Interviewer: The target is human tyrosine-protein phosphatase non-receptor type 20 (PTPN20).

Target sequence: IMQEFMALELKNLPGEFNSGNQPSNREKNRYRDILPYDSTRVPLGKSKDYINASYIRIVNCGEEYFYIATQGPLLSTIDDFWQMVLENNSNVIAMITREIEGGIIKCYHYWPISLKKPLELKHFRVFLENYQILQYFIIRMFQVVEKSTGTSHSVKQLQFTKWPDHGTPASADSFIKYIRYARKSHLTGPMVVHCSAGIGRTGVFLCVDVVFCAIVKNCSFNIMDIVAQMREQRSGMVQTKEQYHFCYDIVLEV

Starting nanobody, numbered sequentially along the chain: QVQLQESGGGLVQPGGSLRLSCAASGFTFSDYAMSWVRQAPGEGREWVSSISSSGGSTYYADSVKGRFTIARDNVKNTLYLLMDSLKSDDTAVYYCAKYGLHLEYGDYSPLEGYFDYWGQGTQVTVSS

Predicted structure:
């Protein structure tokens, strides 16, 4: 396991980060050193405007699993985030962080706070229709309305609330239940998955979701290969050796 | 030059109340989230509370939730911490801290790395 992680760390990938490094886009990045590759970044609208987000396509046993891996939205990028979700027809957002963990801002509160007052954005109105607070995660149902057309989209957000401030969960059980629920909830478009930077916990989620799908289909899988595919499409996916080891730990529990 | 000046600390009996203030200057206060962080003698720094730039979202450590209230006045450029039901465990130096922009990512970064400026601190002592 450790030698696999070191091999992944030593692999040189020839991607470029020009769009994220443009002066006009620096304020759109939560972390200045965590950027999407130019070739896989998610474009916004016809102008192909910038958001810190990457398309991830993982192939295993002839099946393709499609995701958007992204940072936790900033106050300044909330409109862009919802535009991305709608333009890609995504119906599931997996949020693998609390807004603040140990005093560290991980993600801005990008959704409406109450059932009574929608979130008013420049081009969209987001309604919280329903929510359910479970032991390990919160389920929120949103209706997103594009103001210019009146077109509406249903989006389910699943916020995992039990990831520890440091390291990985001691027990995989709660995270397993969360991932399975997210997969069951998926109907359209890529799953949008984020944590704070969109590489660590997000990478673990994607890896384990692909493995679970492979197990259900009685198909082989290789965790190192899955993580290698992700890293070609967003730099640094599955950030630490502890997170990499946790992917194996979860699989052994299933 | 960014300056953060805390005031309002002092000696108080258990169950008592204090209001801390932090006067901010040298930056556009309303653009930044702010925090209170405390440090007890011989211990590391402990995050207490944070407030969004607009004041619309507030966050609290479990140890103070329900007893402390964070607030800000963006006209007066002042951050507040209203402390009620004080306990001996609340004895610490309390710092006003400003969140930075353009951070470097790191799961291993200490809390201090997420703040670009700190005040000098104000002492709160809770004793019978």
């Amino acid at each position: 396991i450790m030698q696999e992680f070191m091999a992944l760390e030593l692999k040189n990938l020839p991607g470029e980060f020009n769009s994220g490094n443009q002066p006009s886009n620096r304020e759109k990045n939560r972390y200045r050193d965590i950027l999407p590759y130019d070739s896989t970044r998610v474009p916004l609208g016809k102008s192909k405007d910038y958001i810190n987000a990457s398309y991830i396509r993982i192939v295993n046993c002839g099946e393709e699993y499609f995701y958007i891996a992204t940072q936790g939205p900033l106050l300044s990028t909330i409109d862009d985030f919802w535009q991305m979700v709608l333009e890609n027809n995504s119906n599931v957002i997996a949020m693998i962080t609390r807004e603040i963990e140990g005093g560290i801002i991980k993600c801005y509160h990008y959704w409406p706070i109450s059932l009574k007052k929608p979130l008013e954005l420049k081009h969209f109105r987001v309604f919280l229709e329903n929510y359910q607070i479970l032991q390990y995660f919160i389920i929120r149902m949103f209706q997103v309305v594009e103001k210019s057309t009146g077109t509406s989209h249903s989006v389910k957000q699943l916020q995992f609330t039990k990831w520890p401030d440091h390291g990985t969960p001691a027990s995989a059980d709660s995270f397993i239940k969360y991932i399975r629920y997210a997969r069951k909830s998926h109907l359209t478009g890529p799953m949008v998955v984020h944590c704070s930077a969109g590489i660590g916990r997000t990478g673990v989620f994607l890896c384990v979701d692909v493995v679970f799908c492979a197990i259900v289909k009685n198909c082989s899988f290789n965790i190192m290969d899955i993580v290698a595919q992700m890293r070609e499409q967003r730099s640094g996916m599955v950030q630490t050796k502890e997170q990499y080891h946790f992917c194996y730990d979860i699989v052994l529990e299933v | 030059q960014v300056q953060l000046q805390e005031s309002g600390g002092g000696l108080v009996q258990p169950g008592g109340s204090l209001r801390l203030s932090c006067a901010a200057s040298g930056f556009t206060f309303s653009d930044y989230a702010m925090s209170w962080v405390r440090q007890a003698p011989g211990e590391g720094r402990e995050w207490v509370s944070s407030i969004s730039s607009s004041g619309g979202s507030t966050y609290y450590a479990d140890s103070v939730k329900g007893r402390f209230t964070i607030a800000r006045d963006n006209v007066k450029n002042t951050l507040y911490l209203l402390m009620d039901s004080l306990k001996s465990d609340d004895t610490a130096v309390y710092y006003c801290a400003k969140y930075g922009l353009h951070l470097e990512y790191g799961d291993y970064s200490p809390l201090e790395g997420y703040f670009d400026y700190w005040g000098q601190g104000t002492q709160v002592t809770v004793s019978s």

Designer: All structures and binding changes here are computed predictions, unconfirmed by measurement.

Interviewer: How does the binder fare with Y99E/L103F?

Designer: In CDR3, Y99 lies against target G103 and I105 and hydrogen-bonds to the G103 backbone. Binder L103 touches target Y31 and pairs backbones with R32. Predicted affinity is lower. No reliable pose emerges, so neither substitution can be singled out.

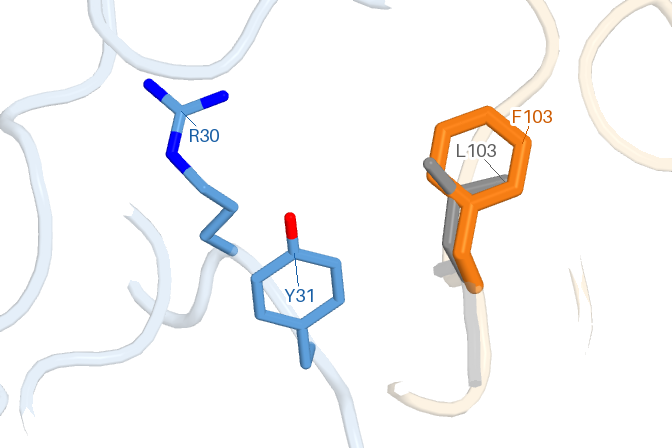
Binder L103F near target R30 and Y31, with the old side chain gray, the new one orange and target residues blue. Here and below, any dashes link polar atoms that lie close in one sampled model; the text goes by what most predictions agree on, which may be fewer bonds.

Interviewer: What about S57Y/G106A?

Designer: Neither S57 in CDR2 nor G106 in CDR3 has a steady target contact. The pair is predicted to be harmless but no improvement, so the start remains the incumbent. Y57 packs against and hydrogen-bonds to target H109 and I113, while A106 meets target Y31, D33 and I34. However, the pose shifts and binder L103 loses its original contacts, which may offset the gains.

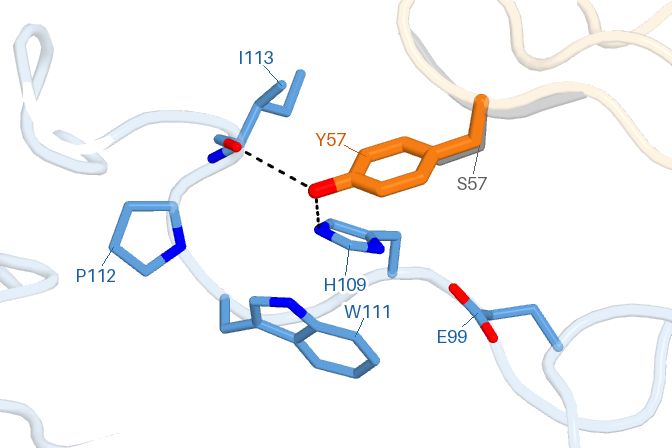
Binder S57Y near target H109 and I113, with the old binder laid onto the new pose.

Interviewer: And S57R/Y99E?

Designer: S57 has no lasting partner, while Y99 holds target G103 and I105. This design is predicted to destabilize the complex greatly, and its placement is uncertain. Losing the tyrosine may contribute, as may the new arginine.

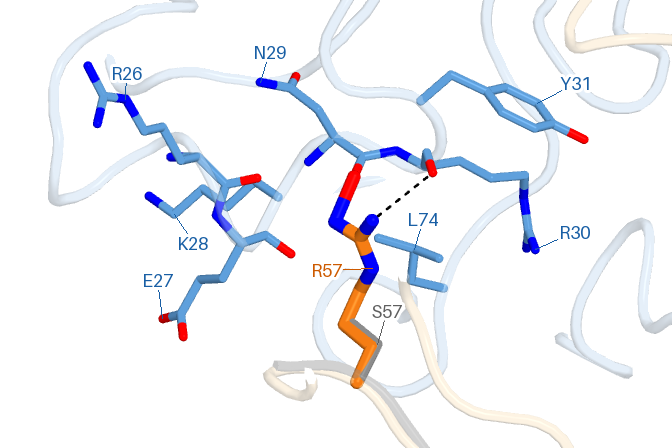
Binder S57R near target R26, N29 and Y31, with the old binder overlaid on the new pose.

Interviewer: What happens with Y99E/L103I?

Designer: It replaces the side chains resting on target G103, I105 and Y31. Predicted affinity is much lower. Without a dependable pose, I can only suggest that disturbing two separate anchors is costly.

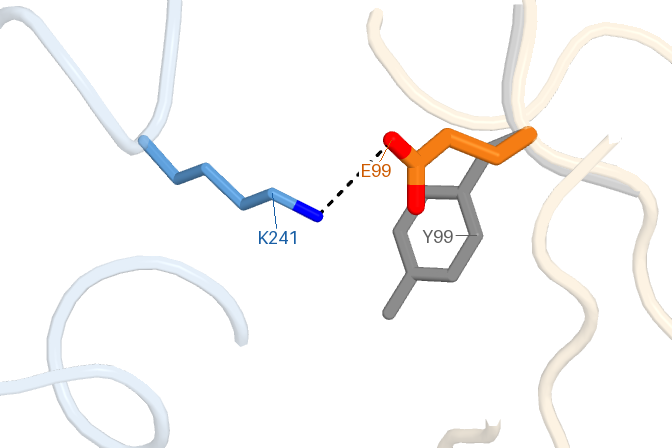
Binder Y99E and target K241, with the old binder superposed on the new pose.

Interviewer: And Y99E/D107Y?

Designer: Y99 sits on target G103 and I105, whereas binder D107 only grazes target Q239 and T240. The combination is predicted to be harmful, again without a trustworthy pose. Y99E is common to every loss so far, suggesting that a charged carboxylate poorly replaces an aromatic ring beside glycine and isoleucine.

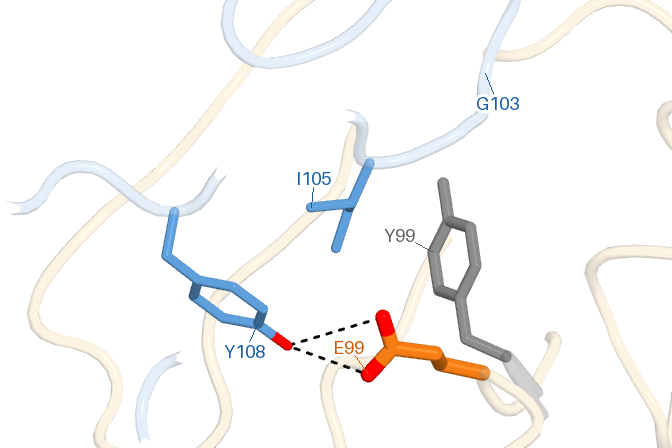
Binder Y99E with target G103, I105 and Y108.

Interviewer: What does G56D/G106D/D107S do?

Designer: Neither glycine keeps a target contact, and D107 brushes target Q239 and T240. Predicted affinity is much higher, making this the incumbent. S107 hydrogen-bonds to target Q239, and binder E104 gains packing against target D33. Neither new aspartate finds a steady partner. The serine's bond may help, or replacing glycine may restrain CDR3, but the effects cannot be separated.

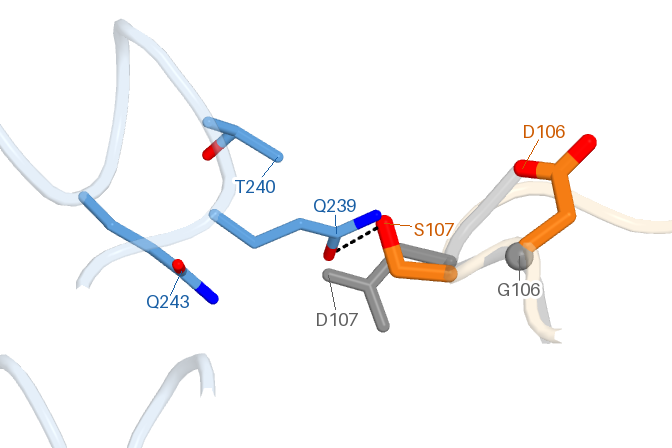
Binder D107S and G106D with target Q239, T240 and Q243.

Interviewer: From there, what about Y99E/D106G/S107D?

Designer: Y99 bonds to the target G103 backbone and touches I105, S107 bonds to target Q239, and D106 has no regular partner. The design is predicted to destabilize the complex. E99 only skims target Y108, and G106 and D107 hold nothing steadily. Losing both hydrogen bonds and the ring's packing probably outweighs new contacts elsewhere with target I104 and I105.

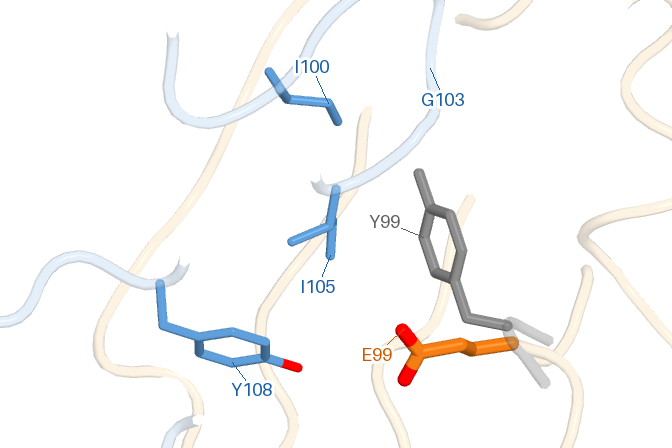
Binder Y99E with target I100, G103, I105 and Y108.

Interviewer: How does S52Y/D56G/S57Y/S107D compare?

Designer: S52 and D56 lack steady contacts, S57 grazes target H109, and S107 bonds to target Q239. Predicted affinity is slightly higher, so this becomes the incumbent, carrying S52Y/S57Y/G106D relative to the start. Y52 hydrogen-bonds to the target C107 backbone and rests on target Y108, while Y57 covers target H109 and I113. G56 has no partner, and D107 makes only glancing contacts. The tyrosines plausibly reach surface that serines cannot, perhaps just outweighing the lost bond to target Q239.

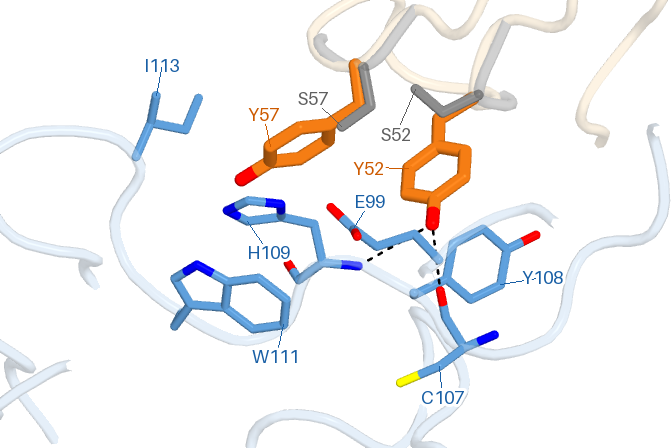
Binder S52Y and S57Y with target C107, Y108, H109 and I113.

Interviewer: What about D106G alone?

Designer: D106 makes no lasting contact with the target. Predicted affinity is essentially unchanged, and the incumbent stays. G106 has no partner either. Elsewhere, gains such as a salt bridge from binder D107 to target K106 may balance binder Y57 leaving target I113. The aspartate at 106 appears dispensable in this background.

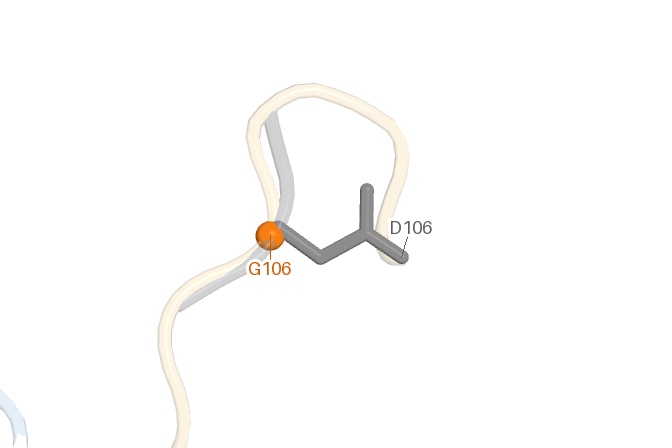
Binder D106G, with no target residue close enough to draw.

Interviewer: And L101S?

Designer: L101 is in CDR3, without a consistent target contact. The substitution is predicted to be helpful and joins the incumbent. S101 has no steady contact either, though binder L103 regains its packing against target Y31. The contacts do not fully explain this; a small polar residue may suit solvent exposure or the loop's shape better than leucine.

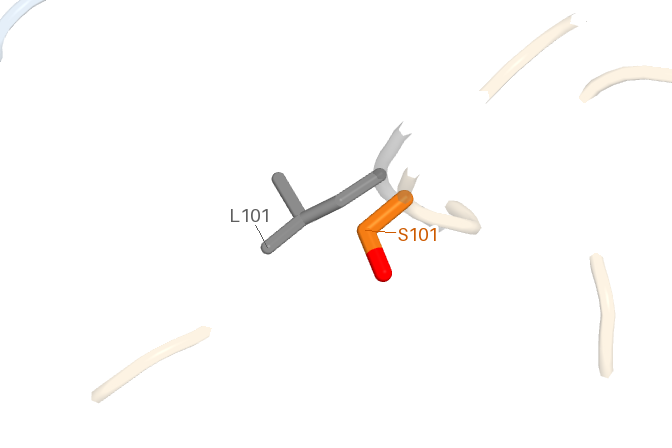
Binder L101S, with no target residue within drawing distance.

Interviewer: What comes of S50V/Y52S/D106G?

Designer: S50 in CDR2 lightly touches target I100, and D106 is unpartnered. Y52 lies against target I105 and Y108 and bonds to the C107 backbone. This is predicted to be very harmful, and no convincing pose remains. Since D106G alone looks harmless in the previous incumbent, losing the tyrosine is a likely cause, although the valine may contribute.

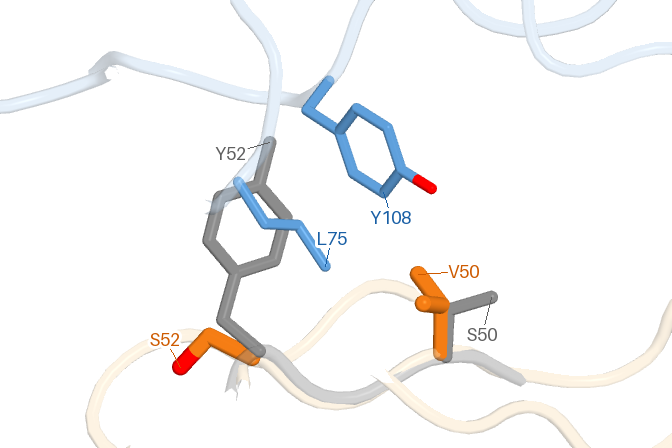
Binder Y52S and S50V with target L75 and Y108, the old binder laid onto the new pose.

Interviewer: How about S50L/Y99I?

Designer: S50 brushes target I100, while Y99 touches target I105 and bonds to the G103 backbone. Affinity is predicted to be lower. L50 packs against target I100 and I105, and I99 still reaches I105, but its side chain cannot hydrogen-bond. Binder Y52 also loses its bond to target C107. Added hydrophobic contact apparently fails to replace those bonds, or the leucine displaces its neighbours.

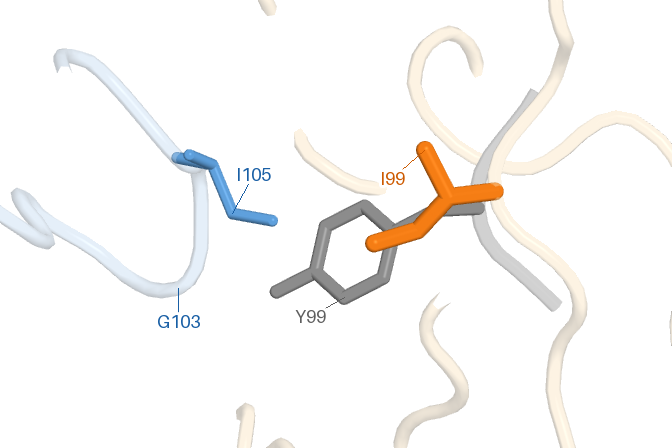
Binder Y99I with target G103 and I105.

Interviewer: And Y52W/Y57I/Y114V?

Designer: Y52 contacts target I105, C107 and Y108; Y57 covers target Y108, H109 and I113; and Y114 in CDR3 rests on target I104. The substitutions are predicted to destabilize the complex. All three new side chains still pack, but W52 lacks the bond to target C107. The pose shifts too, and binder L103 loses target Y31 and R32. The tyrosines may therefore help position the binder, though no single one is isolated.

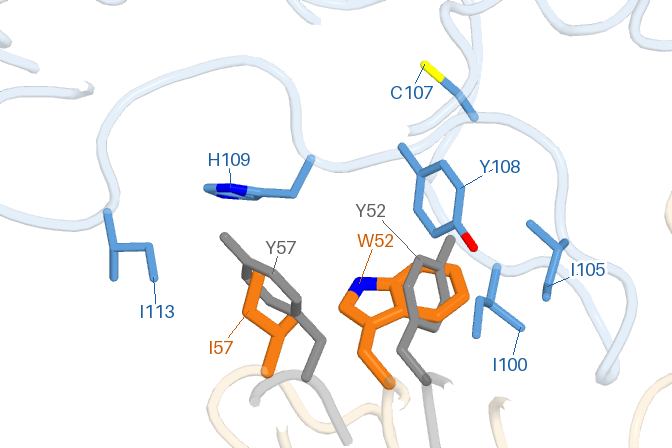
Binder Y52W and Y57I with target I100, I105, C107, Y108, H109 and I113.

Interviewer: What about S50V/Y99E/D106G?

Designer: S50 just reaches target I100, Y99 holds target G103 and I105, and D106 has no steady partner. Predicted affinity is lower. V50 packs against target I100 and G106 stays unpartnered, while E99 loses the backbone bond and scarcely meets target I105. That again points to the missing tyrosine, although Y99E never appears alone.

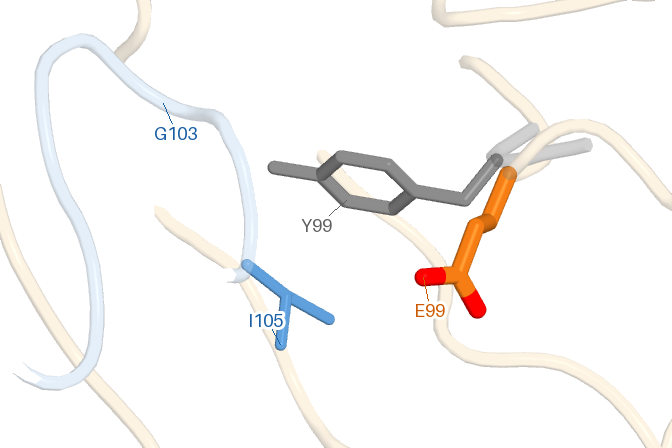
Binder Y99E with target G103 and I105.

Interviewer: Which design is best overall?

Designer: The one carrying S52Y/S57Y/L101S/G106D. Its predicted affinity is much higher than the start's, and its interface is modelled with confidence.

Final sequence: QVQLQESGGGLVQPGGSLRLSCAASGFTFSDYAMSWVRQAPGEGREWVSSIYSSGGYTYYADSVKGRFTIARDNVKNTLYLLMDSLKSDDTAVYYCAKYGSHLEYDDYSPLEGYFDYWGQGTQVTVSS

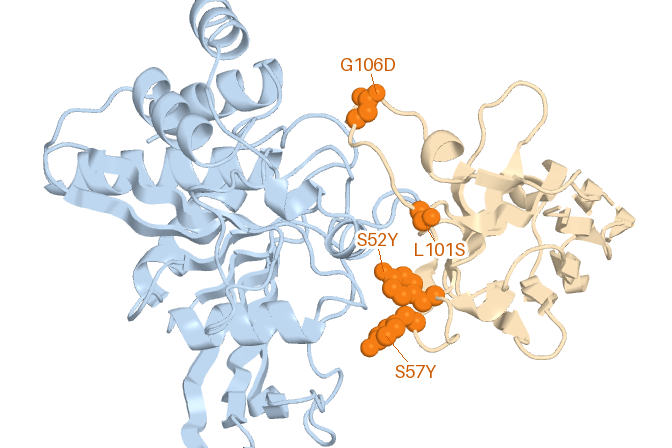
The final complex, with the target pale blue, the binder pale orange and side chains that differ from the start as orange spheres.

Interviewer: What does this target want from a binder?

Designer: The predictions favor tyrosines at binder 52 and 99, which combine packing around target I105 with hydrogen bonds to the target backbone at C107 and G103. Alongside Y52, they favor binder Y57 over target Y108, H109 and I113. Serine is preferred to leucine at binder 101, while 106 accepts glycine or aspartate.

Other modelled anchors are never varied. Binder W47, Y59 and L111 line the target stretch from E99 to G103, binder E104 forms a salt bridge with target R32, and binder Y105 nestles among target Y31, I34, A197, I199 and Q239.

The predictions also favor keeping binder L103 against target Y31 and R32, and binder Y114 on target I104. They disfavor designs with glutamate or isoleucine at binder 99, serine or tryptophan at 52, arginine or isoleucine at 57, or larger aliphatic residues at 50, though each of those warnings comes from combined substitutions.